Mutating an antibody Fv against YacB

A loop proline wedged between two histidines is the landmark of this site on YacB, a protein from Gammaproteobacteria. All structures and binding effects below came from model predictions, and experiments might show something different.

Target sequence, possibly a single domain: MMEVFWTMLASQDRKRIREYIAEQNLMAAIELDERIGYSASSLAGQPYKGRNGRVEGTRELVIHPHFVLVYEVDSQWGKVYILRVTAWHQKFRTS

Starting Fv: VH: QVQLQESGPGLVKPSQTLSLTCSFSGFSLSDSDVLAGWIRQPSGKGLEWLAYILSNDFKFYNPSLKSRLTISKDTSKNQVSLKITSVTAADTAVYFCARLTHEGLDYWGQGTLVTVSS VL: DIQMTQSTSSLSASVGDRVTITCRASQRNIFFFAWYQQKPGKAVKLLIYYEDTLQSGVPSRFSGSGSGTDYTLTISSLQQEDFATYFCQQESFNVSTFGQGTKLEIK

Modelled complex:
């Protein structure tokens, strides 16, 4: 079992997405946030289930038709770092 | 080329369960991150979204129908399935499957007509 | 949930005309928006995704625009093969909704 860590940027991404959806549908925002948390936690036991990411050295796990978790596996130290929660649509991305 | 083929019963009696299967060719479901959806169209009417299924088995259902819908996949058979319980005449429609990507429903089957009649 | 309204159910135009089809969302927080083309006897075709991005293989005479609640599909010079029904689609986090369709009839 690997240990999963959330970066500051990933935590900010998660908050921003939750706030955006909550403006129109609080229950949908809660459901998405729970799926994000569950998906990240599942990487502790299955760190390689995401596909190779668009950025070398990263992996991507689909959590929604239009969102992915971007993460990195440090197998030497048994750690998974959640780097970003990003969308495919340009208007919802942060650089 | 990517192709999708719906398979269904044609005729179903009220109160029974409607079962549909979508077979994919030209790509493997094991290679897809975002898998498939089901959409229906009653005669002379618009499109109604039913369900999506993702590669990680996350499922999304039309909330008005959620209690009656079950979507599933069998990646070894390259298939996605939909069940609708307790059907009525209101479930008579052409049923489509479609491939789901982050860019939407990019390939659709031709559809299969299902008639619910006594 | 978000309702998608295509106020015009049927539209007639001539070859060469500029045609605009509209779609209105009941709320502005649409996460994904697309246009589809349906012809009798043929598979439904994705035309435009993310409001204005043309799907590969779709002729450049098709374009999309809009944001918030108001979206348009434009055909700059109508061709014989463009006779079809056009549907808009939105996706919020957990729900996808189609408009009721606009049938384009060519004289």
């Amino acid at each position: 079992m690997m240990e999963v860590f959330w970066t500051m940027l990933a935590s900010q991404d998660r908050k921003r997405i939750r706030e955006y959806i909550a403006e129109q549908n609080l229950m949908a925002a809660i459901e998405l946030d729970e799926r994000i948390g569950y998906s990240a936690s599942s990487l502790a036991g299955q760190p390689y289930k995401g596909r190779n990411g668009r950025v070398e050295g990263t992996r991507e796990l689909v959590i929604h038709p239009h969102f992915v978790l971007v993460y990195e596996v440090d197998s030497q130290w048994g750690k998974v770092y959640i780097l970003r929660v990003t969308a495919w649509h340009q208007k919802f991305r942060t650089s | 080329q990517v192709q999708l083929q719906e398979s269904g019963p044609g005729l179903v009696k009220p109160s029974q369960t409607l079962s549909l299967t979508c077979s994919f060719s030209g790509f493997s479901l094991s290679d897809s991150d975002v898998l498939a959806g089901w959409i229906r169209q009653p005669s002379g009417k618009g499109l109604e979204w039913l369900a999506y299924i993702l590669s990680n088995d996350f499922k999304f259902y039309n909330p008005s129908l959620k209690s009656r819908l079950t979507i599933s996949k069998d990646t070894s058979k390259n298939q996605v399935s939909l069940k609708i319980t307790s059907v009525t005449a209101a479930d008579t429609a052409v049923y489509f499957c479609a491939r789901l990507t982050h860019e939407g429903l990019d390939y659709w089957g031709q559809g299969t007509l299902v008639t619910v009649s006594s | 949930d978000i309702q998608m309204t295509q106020s015009t159910s049927s539209l007639s135009a001539s070859v060469g005309d500029r045609v605009t089809i509209t779609c209105r969302a009941s709320q502005r927080n649409i996460f994904f928006f697309a246009w589809y083309q349906q012809k009798p006897g043929k598979a439904v075709k994705l035309l435009i995704y993310y409001e204005d991005t043309l799907q590969s293989g779709v002729p450049s005479r098709f374009s999309g625009s809009g944001s918030g609640t108001d979206y348009t599909l434009t055909i700059s010079s109508l061709q014989q093969e463009d006779f079809a029904t056009y549907f808009c689609q939105q996706e919020s986090f957990n729900v996808s909704t189609f408009g009721q369709g606009t049938k384009l009839e060519i004289k």

Binder residues carry H: for the heavy chain or L: for the light chain, and target residues have no prefix. Numbering runs sequentially along each chain, with no antibody scheme. In the starting model that proline, P65, lay against H:L54, H:F60 and H:L100, while its neighbour H66 hydrogen bonded to both chains. Each candidate was built on and compared with the baseline, meaning the best design up to that point.

1. The first candidate combined H:F58Y in CDR-H2, H:L100Y in CDR-H3 and L:Y50S in CDR-L2. H:F58 had rested on R35 and Y38, H:L100 on P65, and L:Y50 on W88 and H89, with a hydrogen bond to H66. The predicted effect was positive, and all three entered the baseline. In a shifted pose, H:Y100 spanned P65, W88 and H89 and hydrogen bonded to H89, L:S50 bonded to the H89 backbone, and H:Y58 kept only R35. H:L35 gained W88 and H:S32 bonded to the K49 backbone, while some contacts with R35 and H66 disappeared. Shrinking one side chain may have made room for the larger H:Y100, but the credit could not be assigned to a single mutation.

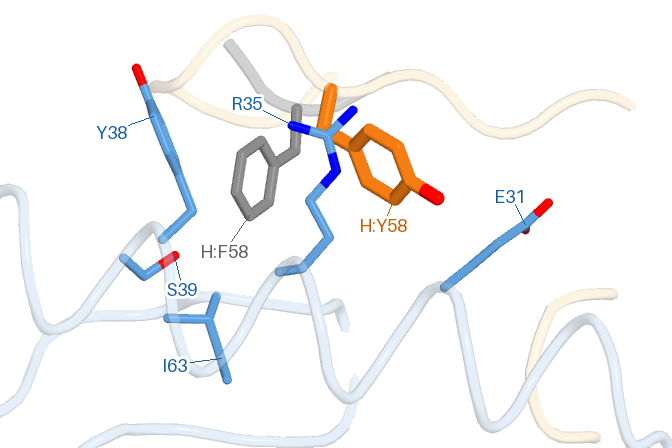
H:F58Y is shown near R35, Y38 and I63, with the old side chain gray, the new one orange and target residues blue. These views use one predicted model apiece and draw its polar contacts as dashes; a bond that most other predictions lack is treated as absent in the text.

2. H:G104Q put a side chain on a CDR-H3 glycine that had only grazed H89. The calculation strongly disfavored it. No reliable pose emerged, so contacts could not explain the result, though the loop may have needed glycine's small size or backbone freedom.

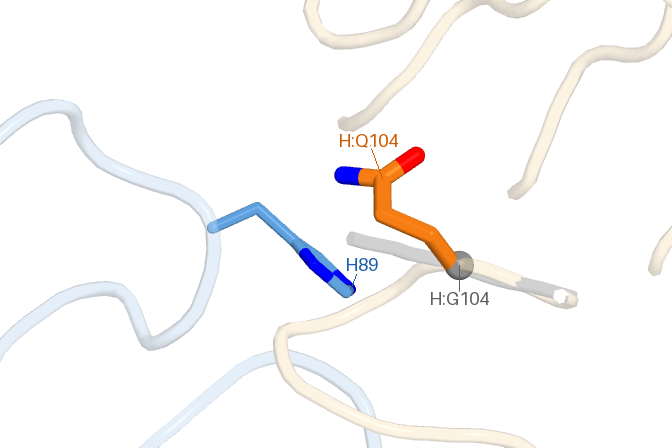
H:G104Q is overlaid on the earlier design's pose beside H89.

3. L:F31L replaced a CDR-L1 ring that had nestled against Y20, I21, H66 and F67. This candidate came out far behind in the prediction. Leucine kept Y20 and H66 and picked up F92, but let go of I21 and F67, and L:F93 lost F67 too. The broad ring probably held together a hydrophobic cluster that leucine could not fill.

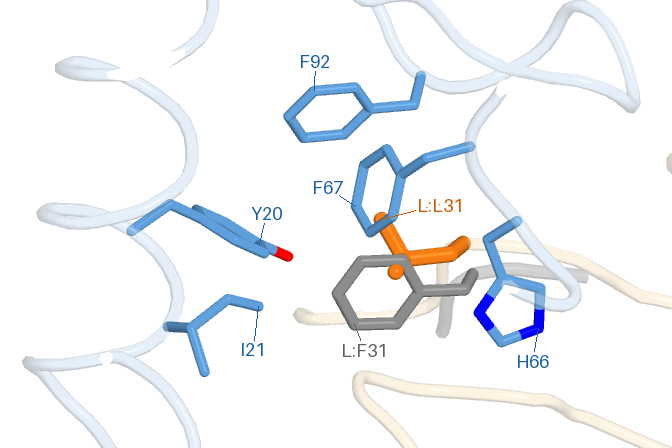
L:F31L is shown with Y20, I21, H66, F67 and F92.

4. L:F93E introduced an acid in CDR-L3, where phenylalanine had contacted I21, A28, L32, H64 and F67 and made a backbone hydrogen bond to H64. It was computed to be highly unfavorable. Glutamate retained only I21, and a new contact between H:F60 and R35 did not compensate. A carboxylate likely paid heavily for shedding water in this mostly nonpolar pocket.

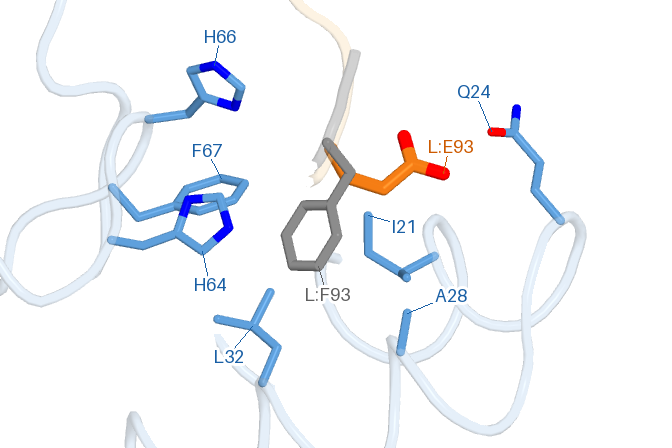
L:F93E is shown among I21, A28, L32, H64 and F67.

5. H:L35Y enlarged a CDR-H1 leucine that had sat against P65 and W88. The predicted effect was strongly negative. The model could not place the Fv with confidence, so crowding by the larger ring was only a plausible guess at the cause.

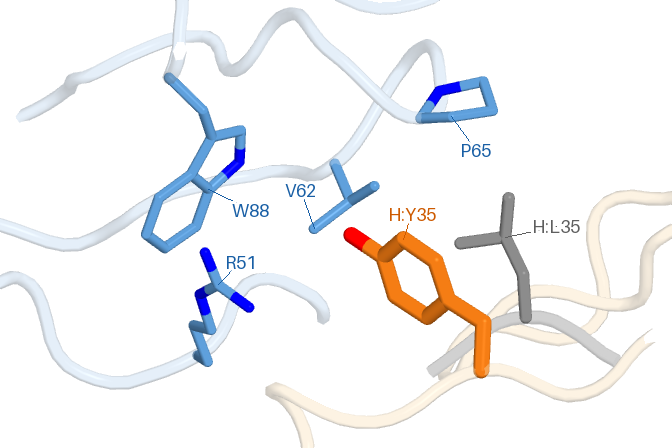
H:L35Y appears with R51, V62, P65 and W88.

6. H:F60L trimmed a CDR-H2 side chain that had touched H64 and P65. The candidate came out ahead in the prediction and became the baseline. Leucine held P65 and gave up H64, so the contacts alone did not explain the gain. A smaller hydrophobic group may simply have fitted more comfortably against the loop.

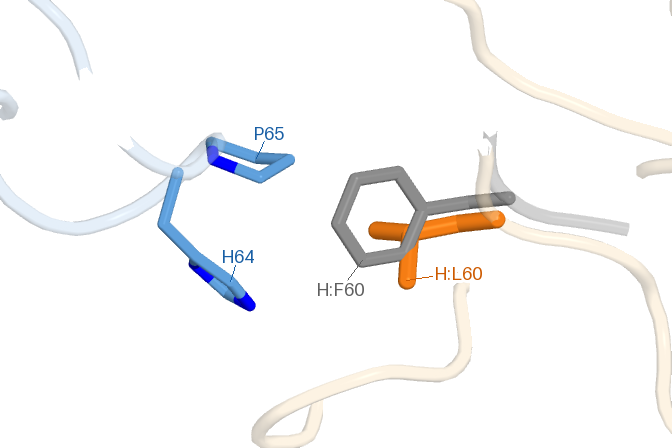
H:F60L is shown beside H64 and P65.

7. H:Y58K exchanged the tyrosine lying against R35 and H64 for lysine. It was predicted to be very harmful. There was no trustworthy pose to inspect. An aromatic ring can stack against arginine, whereas lysine would bring a like charge close to R35, which may have been the problem.

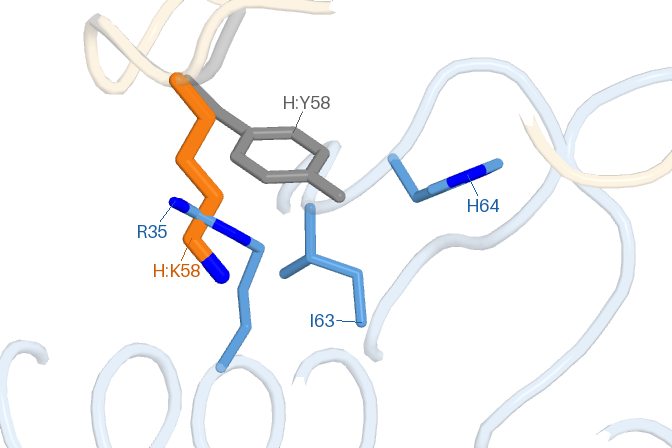
H:Y58K is overlaid on the earlier design's pose with R35, I63 and H64.

8. L:F93N put a small, neutral amide in place of the ring enclosed by I21, A28, L32, H64 and F67. The calculation disfavored it by a wide margin. Asparagine merely brushed I21 and A28, and the backbone bond to H64 was gone. Taken with L:F93E, this suggested that losing hydrophobic bulk was costly even without an added charge.

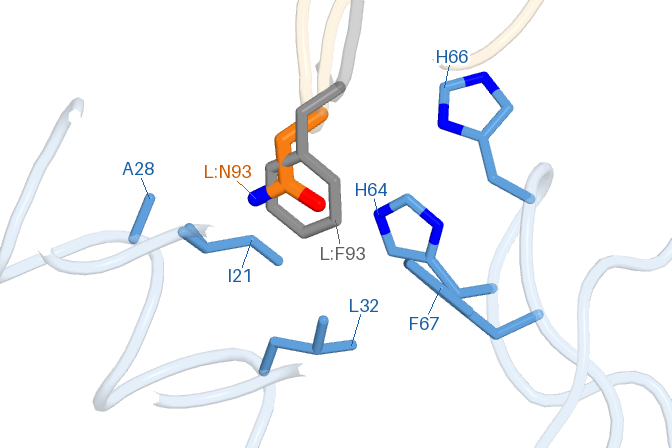
L:F93N appears among I21, A28, L32, H64 and F67.

9. L:D52S removed a CDR-L2 acid that had formed a salt bridge with K91. It was predicted to be harmless but offered no clear gain, so the baseline stood. Serine hardly reached K91, and L:N29 lost a hydrogen bond to Y20. The bridge may have been worth little, as often happens when water competes for both charges.

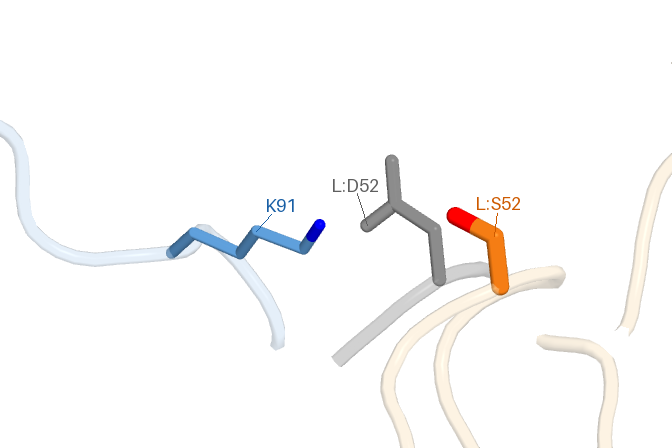
L:D52S is shown next to K91.

10. L:F32R placed arginine at a CDR-L1 position where phenylalanine had leaned on H89. The mutation was computed to be unfavorable. Arginine still contacted H89, but the hydrogen bond from L:E91 to H66 disappeared. The new positive charge may have drawn that glutamate away from its partner.

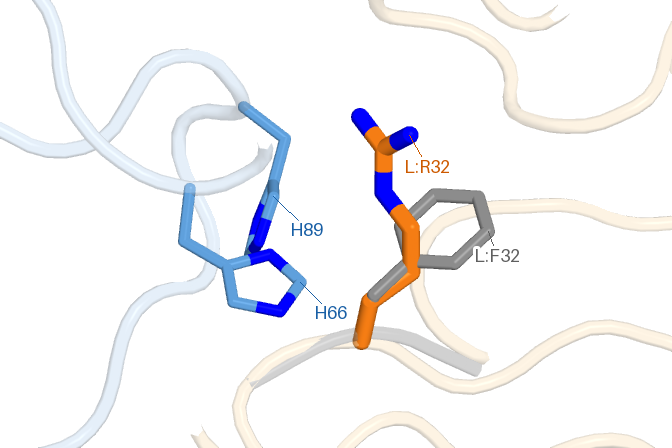
L:F32R is shown with H66 and H89.

11. H:L35Y, H:L60I and L:F32Y came together, at positions that had touched P65 and W88, P65 alone, and H89, respectively. The combination fell far behind in the prediction. H:I60 and L:Y32 preserved their contacts, while H:Y35 kept W88 but traded P65 for V62. H:S32 lost its bond to K49, and L:N29 gained packing against Y20. Candidate 5 made H:L35Y the leading suspect, although the other two mutations were never tested alone.

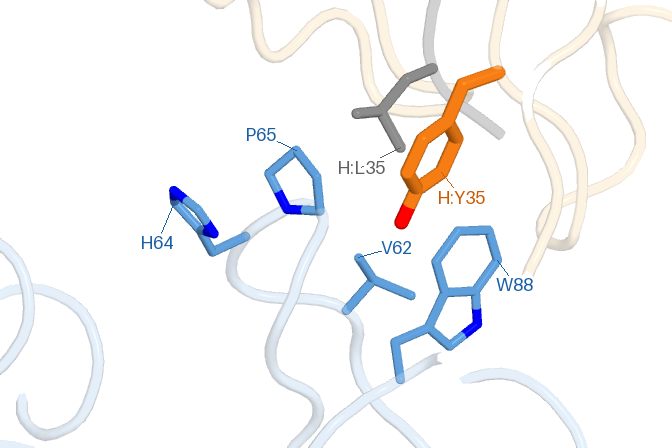
H:L35Y is shown with V62, H64, P65 and W88.

12. L:D52L swapped the aspartate paired with K91 for a hydrophobic residue. The predicted effect was about neutral, and aspartate stayed. Leucine made only glancing contact with K91. Since both serine and leucine were tolerated, this position probably contributed little.

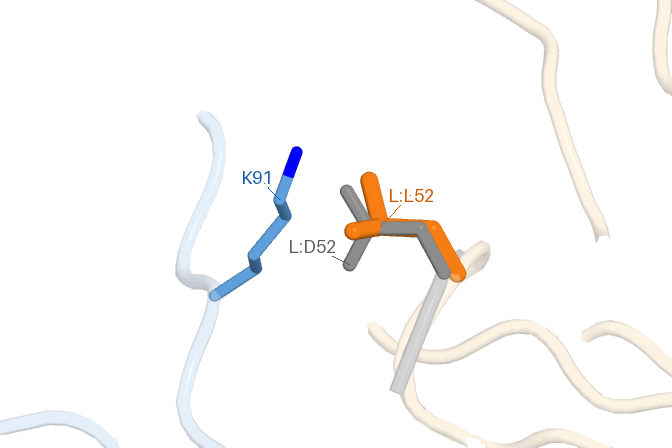
L:D52L appears beside K91.

13. H:N56D added a negative charge in CDR-H2, where asparagine had only skimmed R35, S39, V62 and I63. The calculation favored it, and it joined the baseline. Aspartate formed a salt bridge with R35, although H:L54 lost contact with P65. Complementing that helical arginine with almost no change in size was the likely benefit.

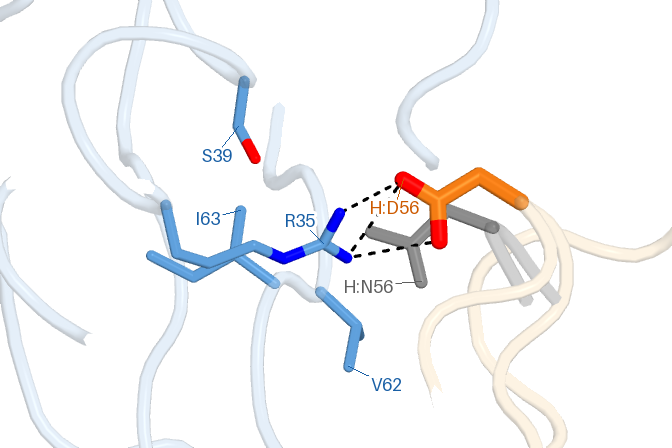
H:N56D is shown with R35, S39, V62 and I63.

14. L:N94D made the same substitution in CDR-L3, at an asparagine hydrogen bonded to H64. It came out roughly level in the prediction and was not kept. Aspartate lost the bond and lay just within reach of A28. The hydrogen bond appeared dispensable, and this acid found no salt bridge.

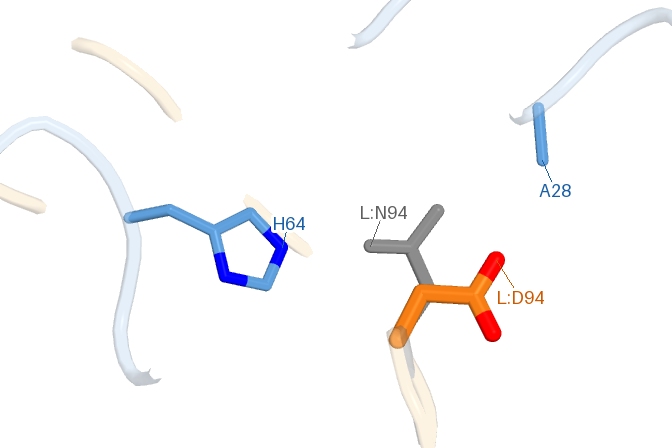
L:N94D is shown near A28 and H64.

15. H:Y58F restored the starting residue where tyrosine had been resting on R35. It was predicted to be harmless, with no real advantage, so tyrosine remained. Phenylalanine met R35 as well. Alongside the lysine result, this implied that the ring mattered more than its hydroxyl.

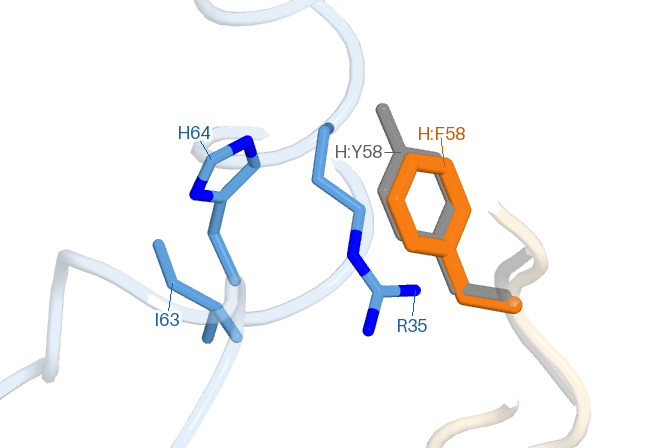
H:Y58F appears with R35, I63 and H64.

16. H:D56Y, L:I30P and L:F93E were combined. H:D56 had paired with R35, L:I30 in CDR-L1 had scarcely reached R93, and L:F93 had filled its pocket while making backbone bonds to H64 and H66. The set was computed to be very unfavorable. H:Y56 contacted K49 with no bridge to R35, L:P30 stayed marginal, and L:E93 kept only I21, A28 and the bond to H64. L:N29 and L:N94 also lost hydrogen bonds, while H:L54 regained P65. Earlier single mutations pointed to L:F93E and the missing H:D56 charge as likely causes, leaving the proline's role unknown.

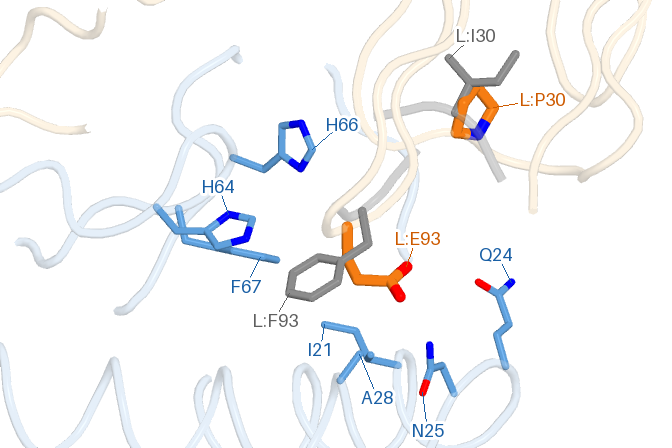
L:F93E and L:I30P are shown with I21, Q24, A28, H64, H66 and F67.

The best design overall was candidate 13, carrying H:N56D, H:F58Y, H:F60L, H:L100Y and L:Y50S. It came out far ahead of the starting Fv in the prediction, with a confidently modelled interface.

Final Fv: VH: QVQLQESGPGLVKPSQTLSLTCSFSGFSLSDSDVLAGWIRQPSGKGLEWLAYILSDDYKLYNPSLKSRLTISKDTSKNQVSLKITSVTAADTAVYFCARYTHEGLDYWGQGTLVTVSS VL: DIQMTQSTSSLSASVGDRVTITCRASQRNIFFFAWYQQKPGKAVKLLIYSEDTLQSGVPSRFSGSGSGTDYTLTISSLQQEDFATYFCQQESFNVSTFGQGTKLEIK

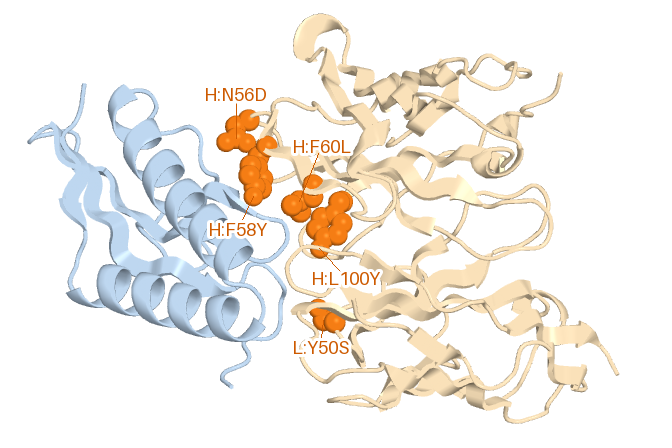
The final complex is shown with the target pale blue, the binder pale orange and side chains that differ from the start as orange spheres.

For a binder to this site, the predictions favored aromatic rings at L:F31 and L:F93, covering the hydrophobic patch around I21 and F67. Around P65 they favored moderately sized leucines at H:L35 and H:L60. H:Y100 reaching W88 and H89 and a small L:S50 were supported only as part of a combination. At R35, the preferred arrangement was an acid at H:D56 beside either tyrosine or phenylalanine at H:58.

The calculations argued against polar replacements for L:F93, leucine at L:F31, tyrosine at H:L35, glutamine at H:G104, and positive charge at H:Y58 or L:F32. L:D52 and L:N94 tolerated the substitutions tried despite losing their polar contacts, so the predictions left the most freedom there.